# Varying a nanobody against a Nif3-like protein

The target is a Nif3-like dinuclear metal center hexameric protein from Pseudomonadota, possibly a single domain of it.

Target sequence: MLQPARFKDYGPNGLQVEGRERIRRIVSGVTASRALIDAAIADGADAVFVHHGLFWRGQDGRVTGWMKQRLQRLLAHDINLFAYH

Starting nanobody (VHH), numbered sequentially along the chain: QVQLQESGGGLVQPGGSLRLSCAASGRIFRGRAMGWFRQAPGKGREFVASISSSGGSTDYTDSVKGRFTISRDNAKNTMYLQMNNLKPEDTATYYCARTLLVFGRVHEEFVSHWGQGTQVTVSS

Predicted structure:
């Protein structure tokens, strides 16, 4: 089941990292951690759904360190990342 | 961000036809599923039709099957909606959408880019 449908659903965050156009396998979790992304890769997932994504308010926008590593893994495997609160 | 631009809306009598176009940049059109949504006054936005990146898979909401045809021209980065045998209940603002296919279907919550909308009014 997707996020609550009460108010046009899923808020303004939605898709944070774009991957392949067809989603047939989804992995979900609380946070877009290295471990969750690695599990999604191993499971052959097309998308990862989380509450806490890679991009949030107040972030400085630079892609370094752990951000680079997580983005690199998602992009290399063409995996979508969605964040919903 | 390059916008999606709809055109072709208008006022038409019941039984008439219209062809909607959605022009997009190649960077956001190529390799992506596209769709049409519509929103009637006082209602939520609803799915109308979708087409895969190659044009090989299409889907339609039940109320438009047999009357509407979605197509795309990837060389021109343009998607179309041919609407035949229009009915008053087809009156709505029609939106072009760039999206993806979740279990073979398009959902509003997965749309990445929206057009501005074009009005279609079916009235005698």
């Amino acid at each position: 089941m997707l996020q609550p449908a009460r108010f046009k659903d899923y808020g303004p965050n939605g898709l944070q990292v774009e991957g392949r156009e067809r989603i047939r396998r989804i992995v979900s979790g609380v946070t877009a951690s290295r471990a969750l992304i690695d599990a999604a890769i191993a499971d052959g997932a097309d998308a990862v759904f989380v509450h806490h994504g890679l991009f949030w308010r107040g972030q400085d926008g630079r892609v370094t360190g752990w951000m680079k590593q997580r983005l690199q893994r998602l992009l290399a495997h063409d995996i979508n990342l969605f964040a919903y609160h | 961000q390059v916008q999606l631009q709809e055109s072709g809306g208008g006022l038409v009598q019941p039984g008439g036809s219209l062809r909607l176009s959605c022009a997009a940049s190649g960077r956001i059109f190529r390799g992506r599923a596209m769709g049409w949504f519509r929103q009637a006054p006082g209602k939520g936005r609803e799915f109308v039709a979708s087409i895969s990146s190659s044009g090989g898979s299409t889907d339609y909401t039940d109320s438009v099957k047999g009357r509407f045809t979605i197509s795309r021209d990837n060389a021109k980065n343009t998607m179309y909606l041919q609407m035949n045998n229009l009915k008053p209940e087809d009156t709505a603002t029609y939106y072009c959408a760039r999206t993806l296919l979740v279990f073979g279907r398009v959902h509003e919550e997965f749309v990445s880019h929206w057009g501005q909308g074009t009005q279609v009014t079916v009235s005698s």

Every structure described here, and every gain, loss or lack of effect, is a computational prediction rather than a measurement.

## 1. S112Y

The first variant makes the change S112Y in the binder's CDR3, and computed binding goes down. Serine only grazes target L15, whereas tyrosine rests its ring against it, and binder A33 picks up contact with target E21. These added contacts do not explain the decline. The starting design remains the template, the best design so far, on which the next variant is built.

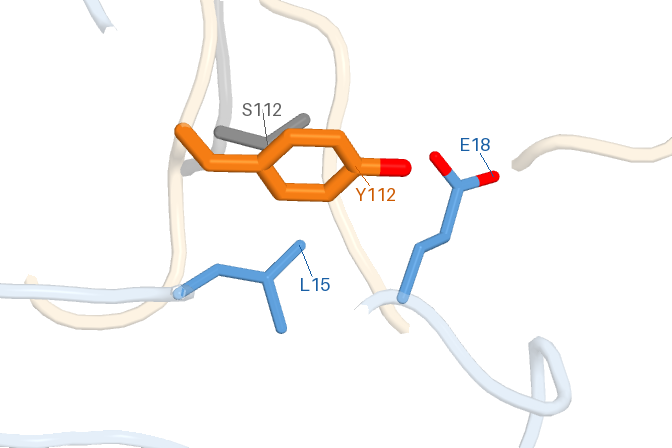
S112Y near target L15 and E18, with the old binder laid onto the new pose and, as in all close-ups, the old side chain gray, the new one orange and target residues blue. These views use one predicted model apiece and draw its polar contacts as dashes; the description keeps to bonds found in a majority of the models.

## 2. R32Q

R32Q, in CDR1, is predicted to be harmful. The arginine forms a salt bridge with target E18 and a hydrogen bond to the backbone of target G19. Glutamine still touches E18 and hydrogen-bonds to it, but it is shorter and uncharged, and both the salt bridge and the G19 bond disappear. The neutral hydrogen bond apparently cannot make up for them, and the change is dropped.

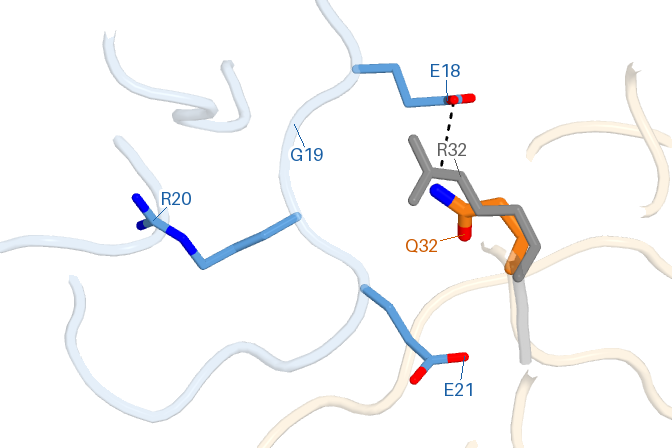
R32Q with target E18, G19, R20 and E21.

## 3. R98Y

With R98Y in CDR3, the modelled interface deteriorates sharply. In the template, this arginine also forms a salt bridge with target E18. The variant cannot be placed reliably on the target, so its contacts are unknown. Tyrosine offers no positive charge to pair with the carboxylate, which is a plausible cause. R98 stays.

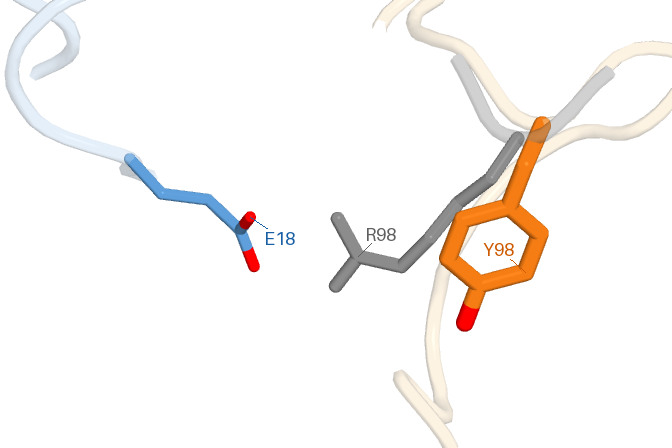
R98Y with target E18.

## 4. R32L and L100W

Combining R32L in CDR1 with L100W in CDR3 gives a variant that ranks higher. Leucine 32 gives up the salt bridge to target E18 and the bond to G19, lying instead against E18 and E21. Tryptophan 100 keeps the old leucine's contacts with target E21, I23 and F82, extends to L15 and N80, and hydrogen-bonds to N80. Nearby, binder V102 gains target F7, while binder F103 gains P4 and F7 and loses I26.

An indole provides both a broad nonpolar face and a hydrogen-bond donor, which should suit this partly hydrophobic site. Because the changes arrive together, however, neither can be given the credit. Both enter the template.

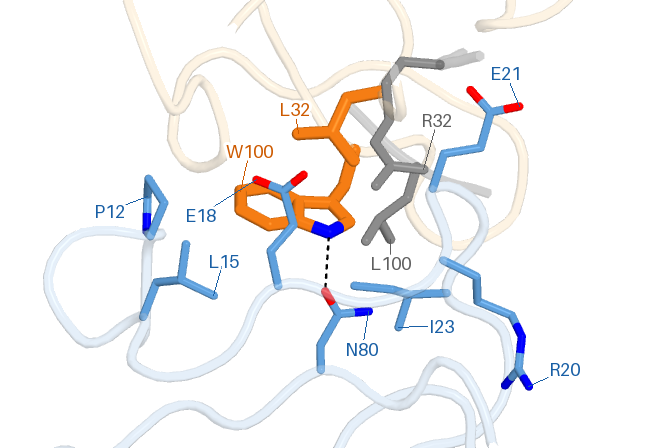
L100W and R32L with target P12, L15, E18, R20, E21, I23 and N80.

## 5. F110N and S112D

The predicted effect of F110N with S112D, both in CDR3, is strongly negative. The template's F110 nestles among target F7, G11, F49 and F82, while its S112 just brushes target P12. No dependable binding geometry emerges for the variant. Placing a small polar amide among aromatic rings could be costly, as could the new negative charge, and this pair cannot separate the two. Neither is kept.

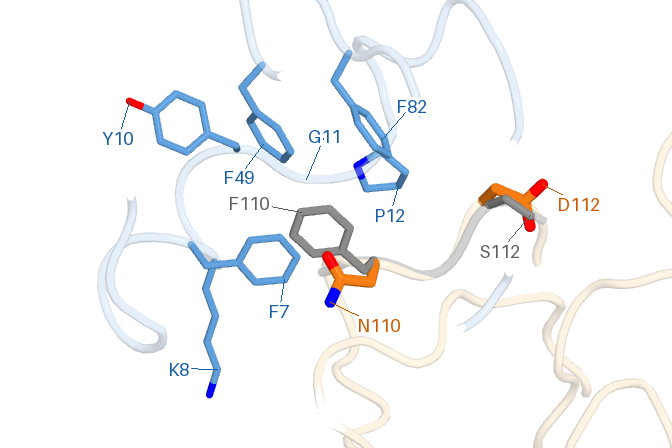
F110N and S112D, laid onto the earlier design's pose, with target F7, K8, Y10, G11, P12, F49 and F82.

## 6. F110Y

F110Y adds only a hydroxyl group, yet computed binding goes down steeply. Tyrosine hydrogen-bonds to the backbone of target F7 and K8 and touches F7, K8 and P12, but it loses phenylalanine's contacts with G11, F49 and F82. Binder V102 also loses target I23, and binder F103 loses F7.

A likely reading is that satisfying the hydroxyl draws the ring away from its aromatic partners. New hydrogen bonds can be a poor trade for hydrophobic burial. The template keeps F110.

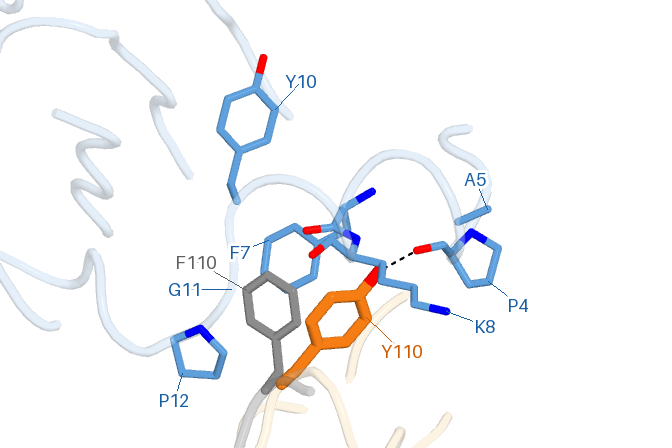
F110Y with target P4, A5, F7, K8, Y10, G11 and P12.

## 7. A33P and V102L

A variant carrying A33P in CDR1 and V102L in CDR3 ranks much lower. The backbone of A33 hydrogen-bonds to target E21. Proline, which has no backbone NH to donate, touches E21 without that bond. At 102, valine contacts target F7 and I23, but the longer leucine retains only I23. Binder F103 also parts from target F7, and binder H107 from K8. Either change could be responsible, and both are discarded.

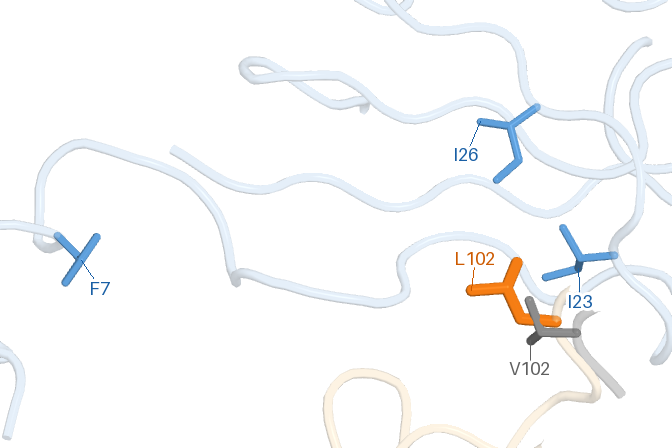
V102L with target F7, I23 and I26.

## 8. G31N

G31N in CDR1 is predicted to be harmless, with no clear benefit. Glycine sits at the fringe of the interface, scarcely meeting target E21, and asparagine makes only glancing contact with E18 and E21. Binder E109 loses its contact with target K8, at no evident cost. There seems to be room for the amide but little for it to do, so the template is unchanged.

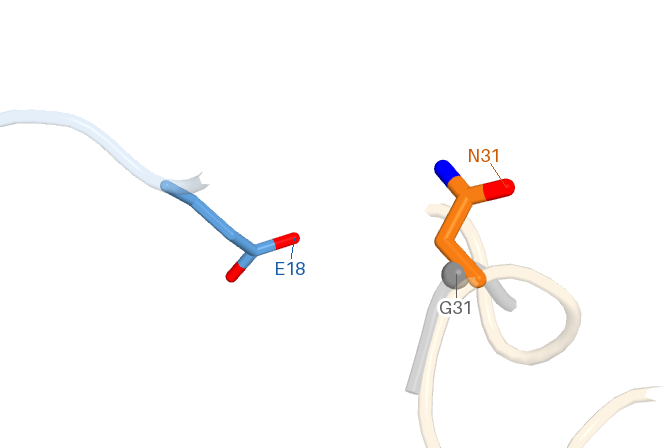
G31N with target E18.

## 9. W100E

Computed binding goes down drastically with W100E in CDR3. The tryptophan lies against target L15, E21, I23, N80 and F82 and hydrogen-bonds to N80, while the glutamate variant has no trustworthy placement. Glutamate removes the large ring and would bring negative charge next to hydrophobic residues and the acidic E21. Both effects probably count against it, and W100 is retained.

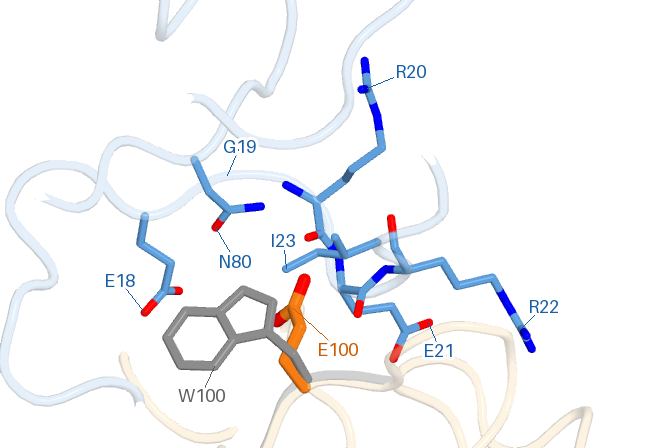
W100E, laid onto the earlier design's pose, with target E18, G19, R20, E21, R22, I23 and N80.

## 10. W100D

W100D is likewise predicted to be very harmful. Again, how the variant would sit on the target is uncertain. Aspartate has glutamate's charge and is shorter still, so it could cover little of the surface formed by target L15, I23 and F82. Since leucine and tryptophan both fit here and neither acid does, the site appears to call for nonpolar bulk. The template keeps W100.

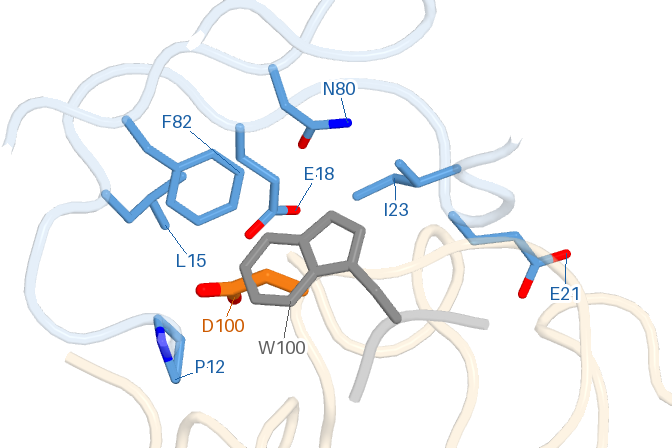
W100D, laid onto the earlier design's pose, with target P12, L15, E18, E21, I23, N80 and F82.

## 11. S52N

In CDR2, S52N leaves computed binding essentially level. Serine makes marginal contact with target E21 and R22, and asparagine only with E21. Although an amide can both donate and accept hydrogen bonds, it forms none with the target here. The change is not adopted.

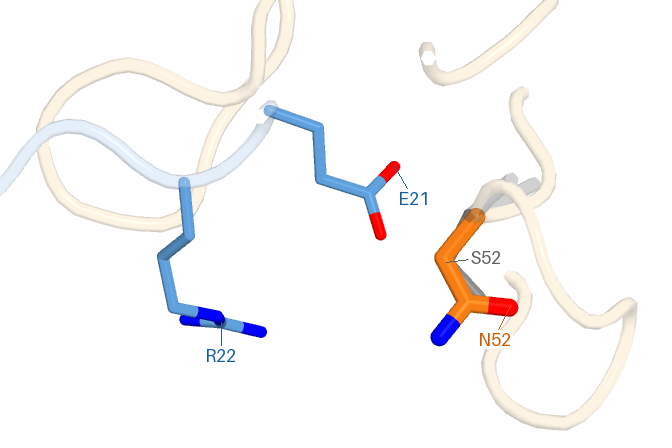
S52N with target E21 and R22.

## 12. F110W

With F110W in CDR3, the modelled interface improves. Tryptophan preserves phenylalanine's contacts with target F7, G11, F49 and F82, adds P12, and hydrogen-bonds to the backbone of F7. Binder W100 now reaches target P12 as well.

The comparison with tyrosine is instructive. Both residues bond to the F7 backbone, but only tryptophan does so while staying against F49 and F82. This suggests that a polar contact pays here when the hydrophobic contacts survive alongside it. W110 joins the template.

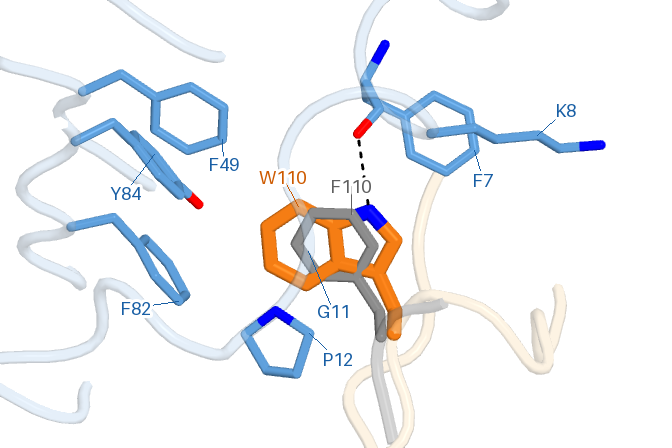
F110W with target F7, K8, G11, P12, F49, F82 and Y84.

## 13. H107S

H107S, also in CDR3, has a negative predicted effect. Histidine leans on target F7 and K8, whereas serine makes no lasting contact with the target. Binder W110 gains contact with target Y10, which apparently does not compensate. Serine is probably too short to cover the surface that the imidazole ring reaches, so H107 stays.

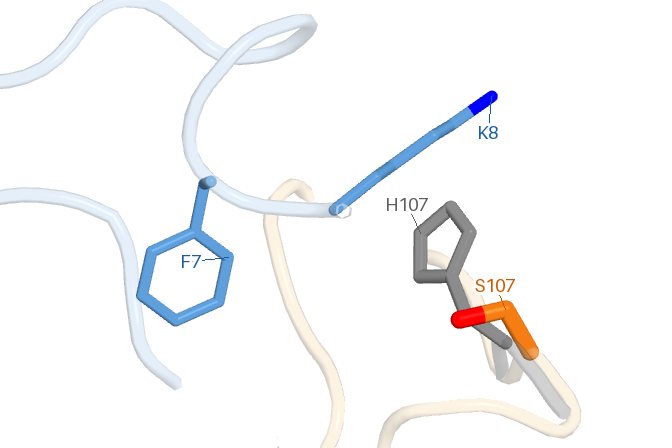
H107S with target F7 and K8.

## 14. T99I

The variant with T99I in CDR3 ranks lower. Threonine has no persistent target contact, and isoleucine merely skims target E21, while binder W110 again picks up target Y10. The contacts offer no clear explanation. An effect on the shape of the loop is possible, given that this position lies between binder R98 and W100. The template keeps its threonine.

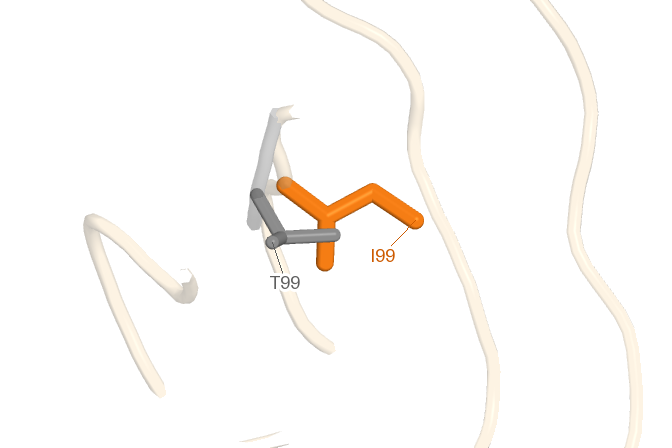
T99I, with no target residue close enough to be drawn.

## 15. L32I and V102T

L32I in CDR1 and V102T in CDR3 together make the modelled interface deteriorate severely. In the template, L32 lies against target E18 and E21, and V102 against target F7 and I23. The variant's position on the target is too uncertain to assign contacts.

Both changes look conservative, but isoleucine moves a branch next to the backbone, and threonine puts a hydroxyl where valine meets nonpolar partners. Either might matter, and neither is carried forward.

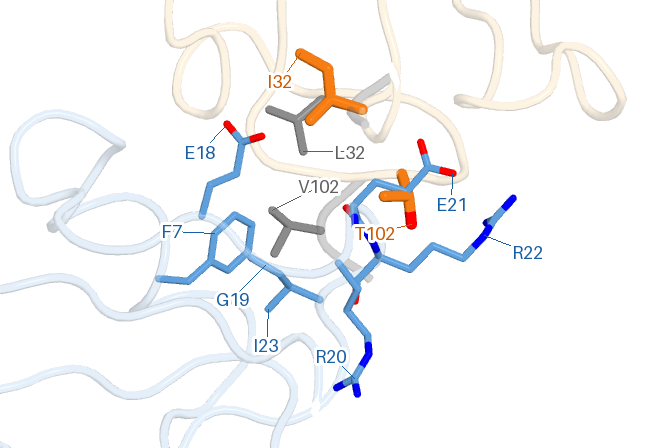
V102T and L32I, laid onto the earlier design's pose, with target F7, E18, G19, R20, E21, R22 and I23.

## 16. R98N and W110I

Computed binding goes far down when R98N is paired with W110I in CDR3. No credible arrangement of the complex results. Asparagine lacks the charge for R98's salt bridge with target E18. Isoleucine is hydrophobic, but it cannot reproduce tryptophan's hydrogen bond to the target F7 backbone and has less surface to offer F7, G11, P12, F49 and F82. The loss cannot be apportioned between them, and the template stands.

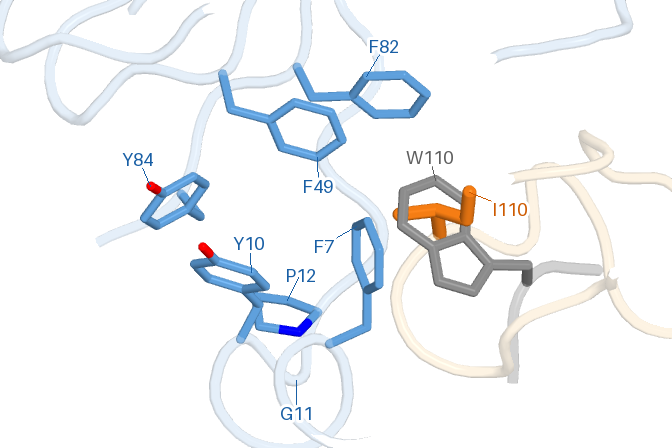
W110I with target F7, Y10, G11, P12, F49, F82 and Y84.

## 17. L101Y

L101Y in CDR3 is predicted to be helpful. Both leucine and tyrosine form backbone-to-backbone hydrogen bonds with target E21 and I23, and both lie against E21 and R22. The only new contact is elsewhere, between binder S112 and target P12.

These contacts leave the gain largely unexplained. A flat aromatic ring may cover the long side chains of E21 and R22 better than leucine does, but that is an inference. Y101 becomes part of the template.

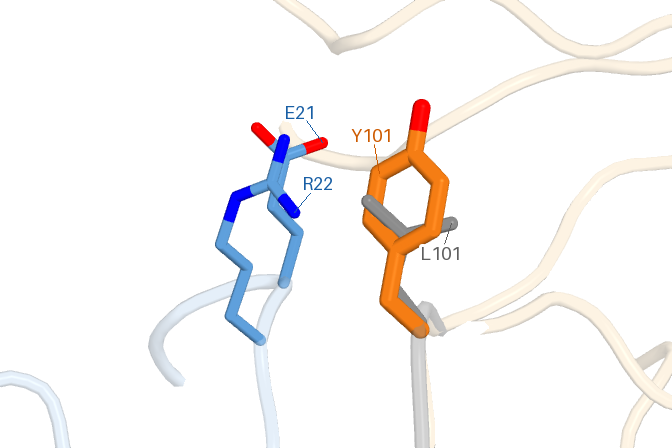
L101Y with target E21 and R22.

## 18. S52A

The predicted effect of S52A in CDR2 is neutral. Alanine, like serine, has only faint contact with target E21 and R22. Together with the asparagine variant, this suggests that the serine hydroxyl contributes little and that the position tolerates small side chains. The template retains S52.

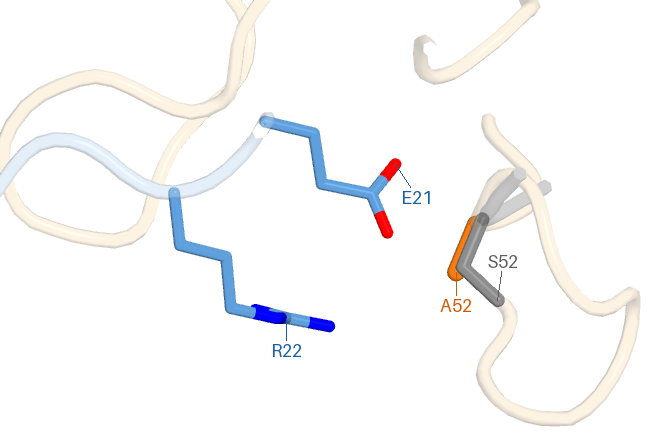
S52A with target E21 and R22.

## The resulting design

The best design overall is variant 17, which carries R32L, L100W, L101Y and F110W. It ranks far higher than the starting nanobody, and its interface is predicted with confidence.

Final sequence: QVQLQESGGGLVQPGGSLRLSCAASGRIFRGLAMGWFRQAPGKGREFVASISSSGGSTDYTDSVKGRFTISRDNAKNTMYLQMNNLKPEDTATYYCARTWYVFGRVHEEWVSHWGQGTQVTVSS

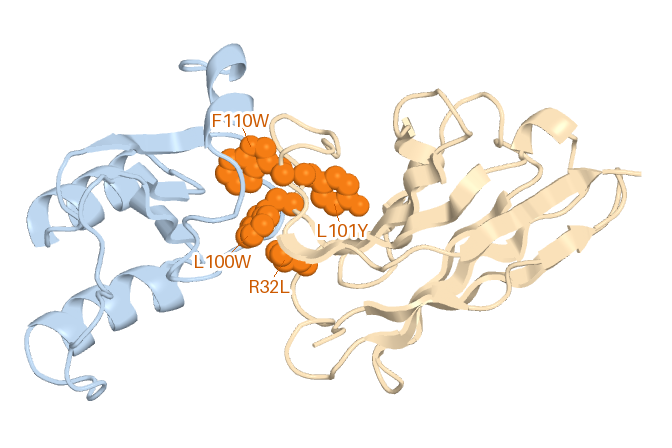
The whole final complex, with the target pale blue, the binder pale orange and the side chains that differ from the start shown as orange spheres.

## What this target wants from a binder

The predictions favor an interface carried mainly by CDR3, with large aromatic side chains at binder positions 100 and 110. W100 covers target P12, L15, I23 and F82 and hydrogen-bonds to N80, although its gain is seen only together with R32L. W110 bonds to the backbone of target F7 while staying against F49 and F82. Between them, binder V102, F103 and H107 gather around target F7, and the histidine is preferred to serine.

Along the target's loop from E18 to I23, the models favor a positive charge at binder position 98 to pair with E18, and tyrosine over leucine at 101. The backbones of binder Y101 and F103 pair with the target backbone, while binder A33 and S53 hydrogen-bond to target E21 and binder S57 to target R22. Binder positions 31 and 52 appear tolerant but offer no gain with the residues tried.

The predictions argue against acids at binder position 100, tyrosine at 98, 110 or 112, glutamine in place of R32, and isoleucine at 99. Proline at 33, isoleucine at 32, leucine or threonine at 102, asparagine at 98, asparagine or isoleucine at 110, and aspartate at 112 are suspect, but each is tested only in a pair. Above all, the models favor keeping the target's hydrophobic patch covered, and adding hydrogen bonds only where that coverage is preserved.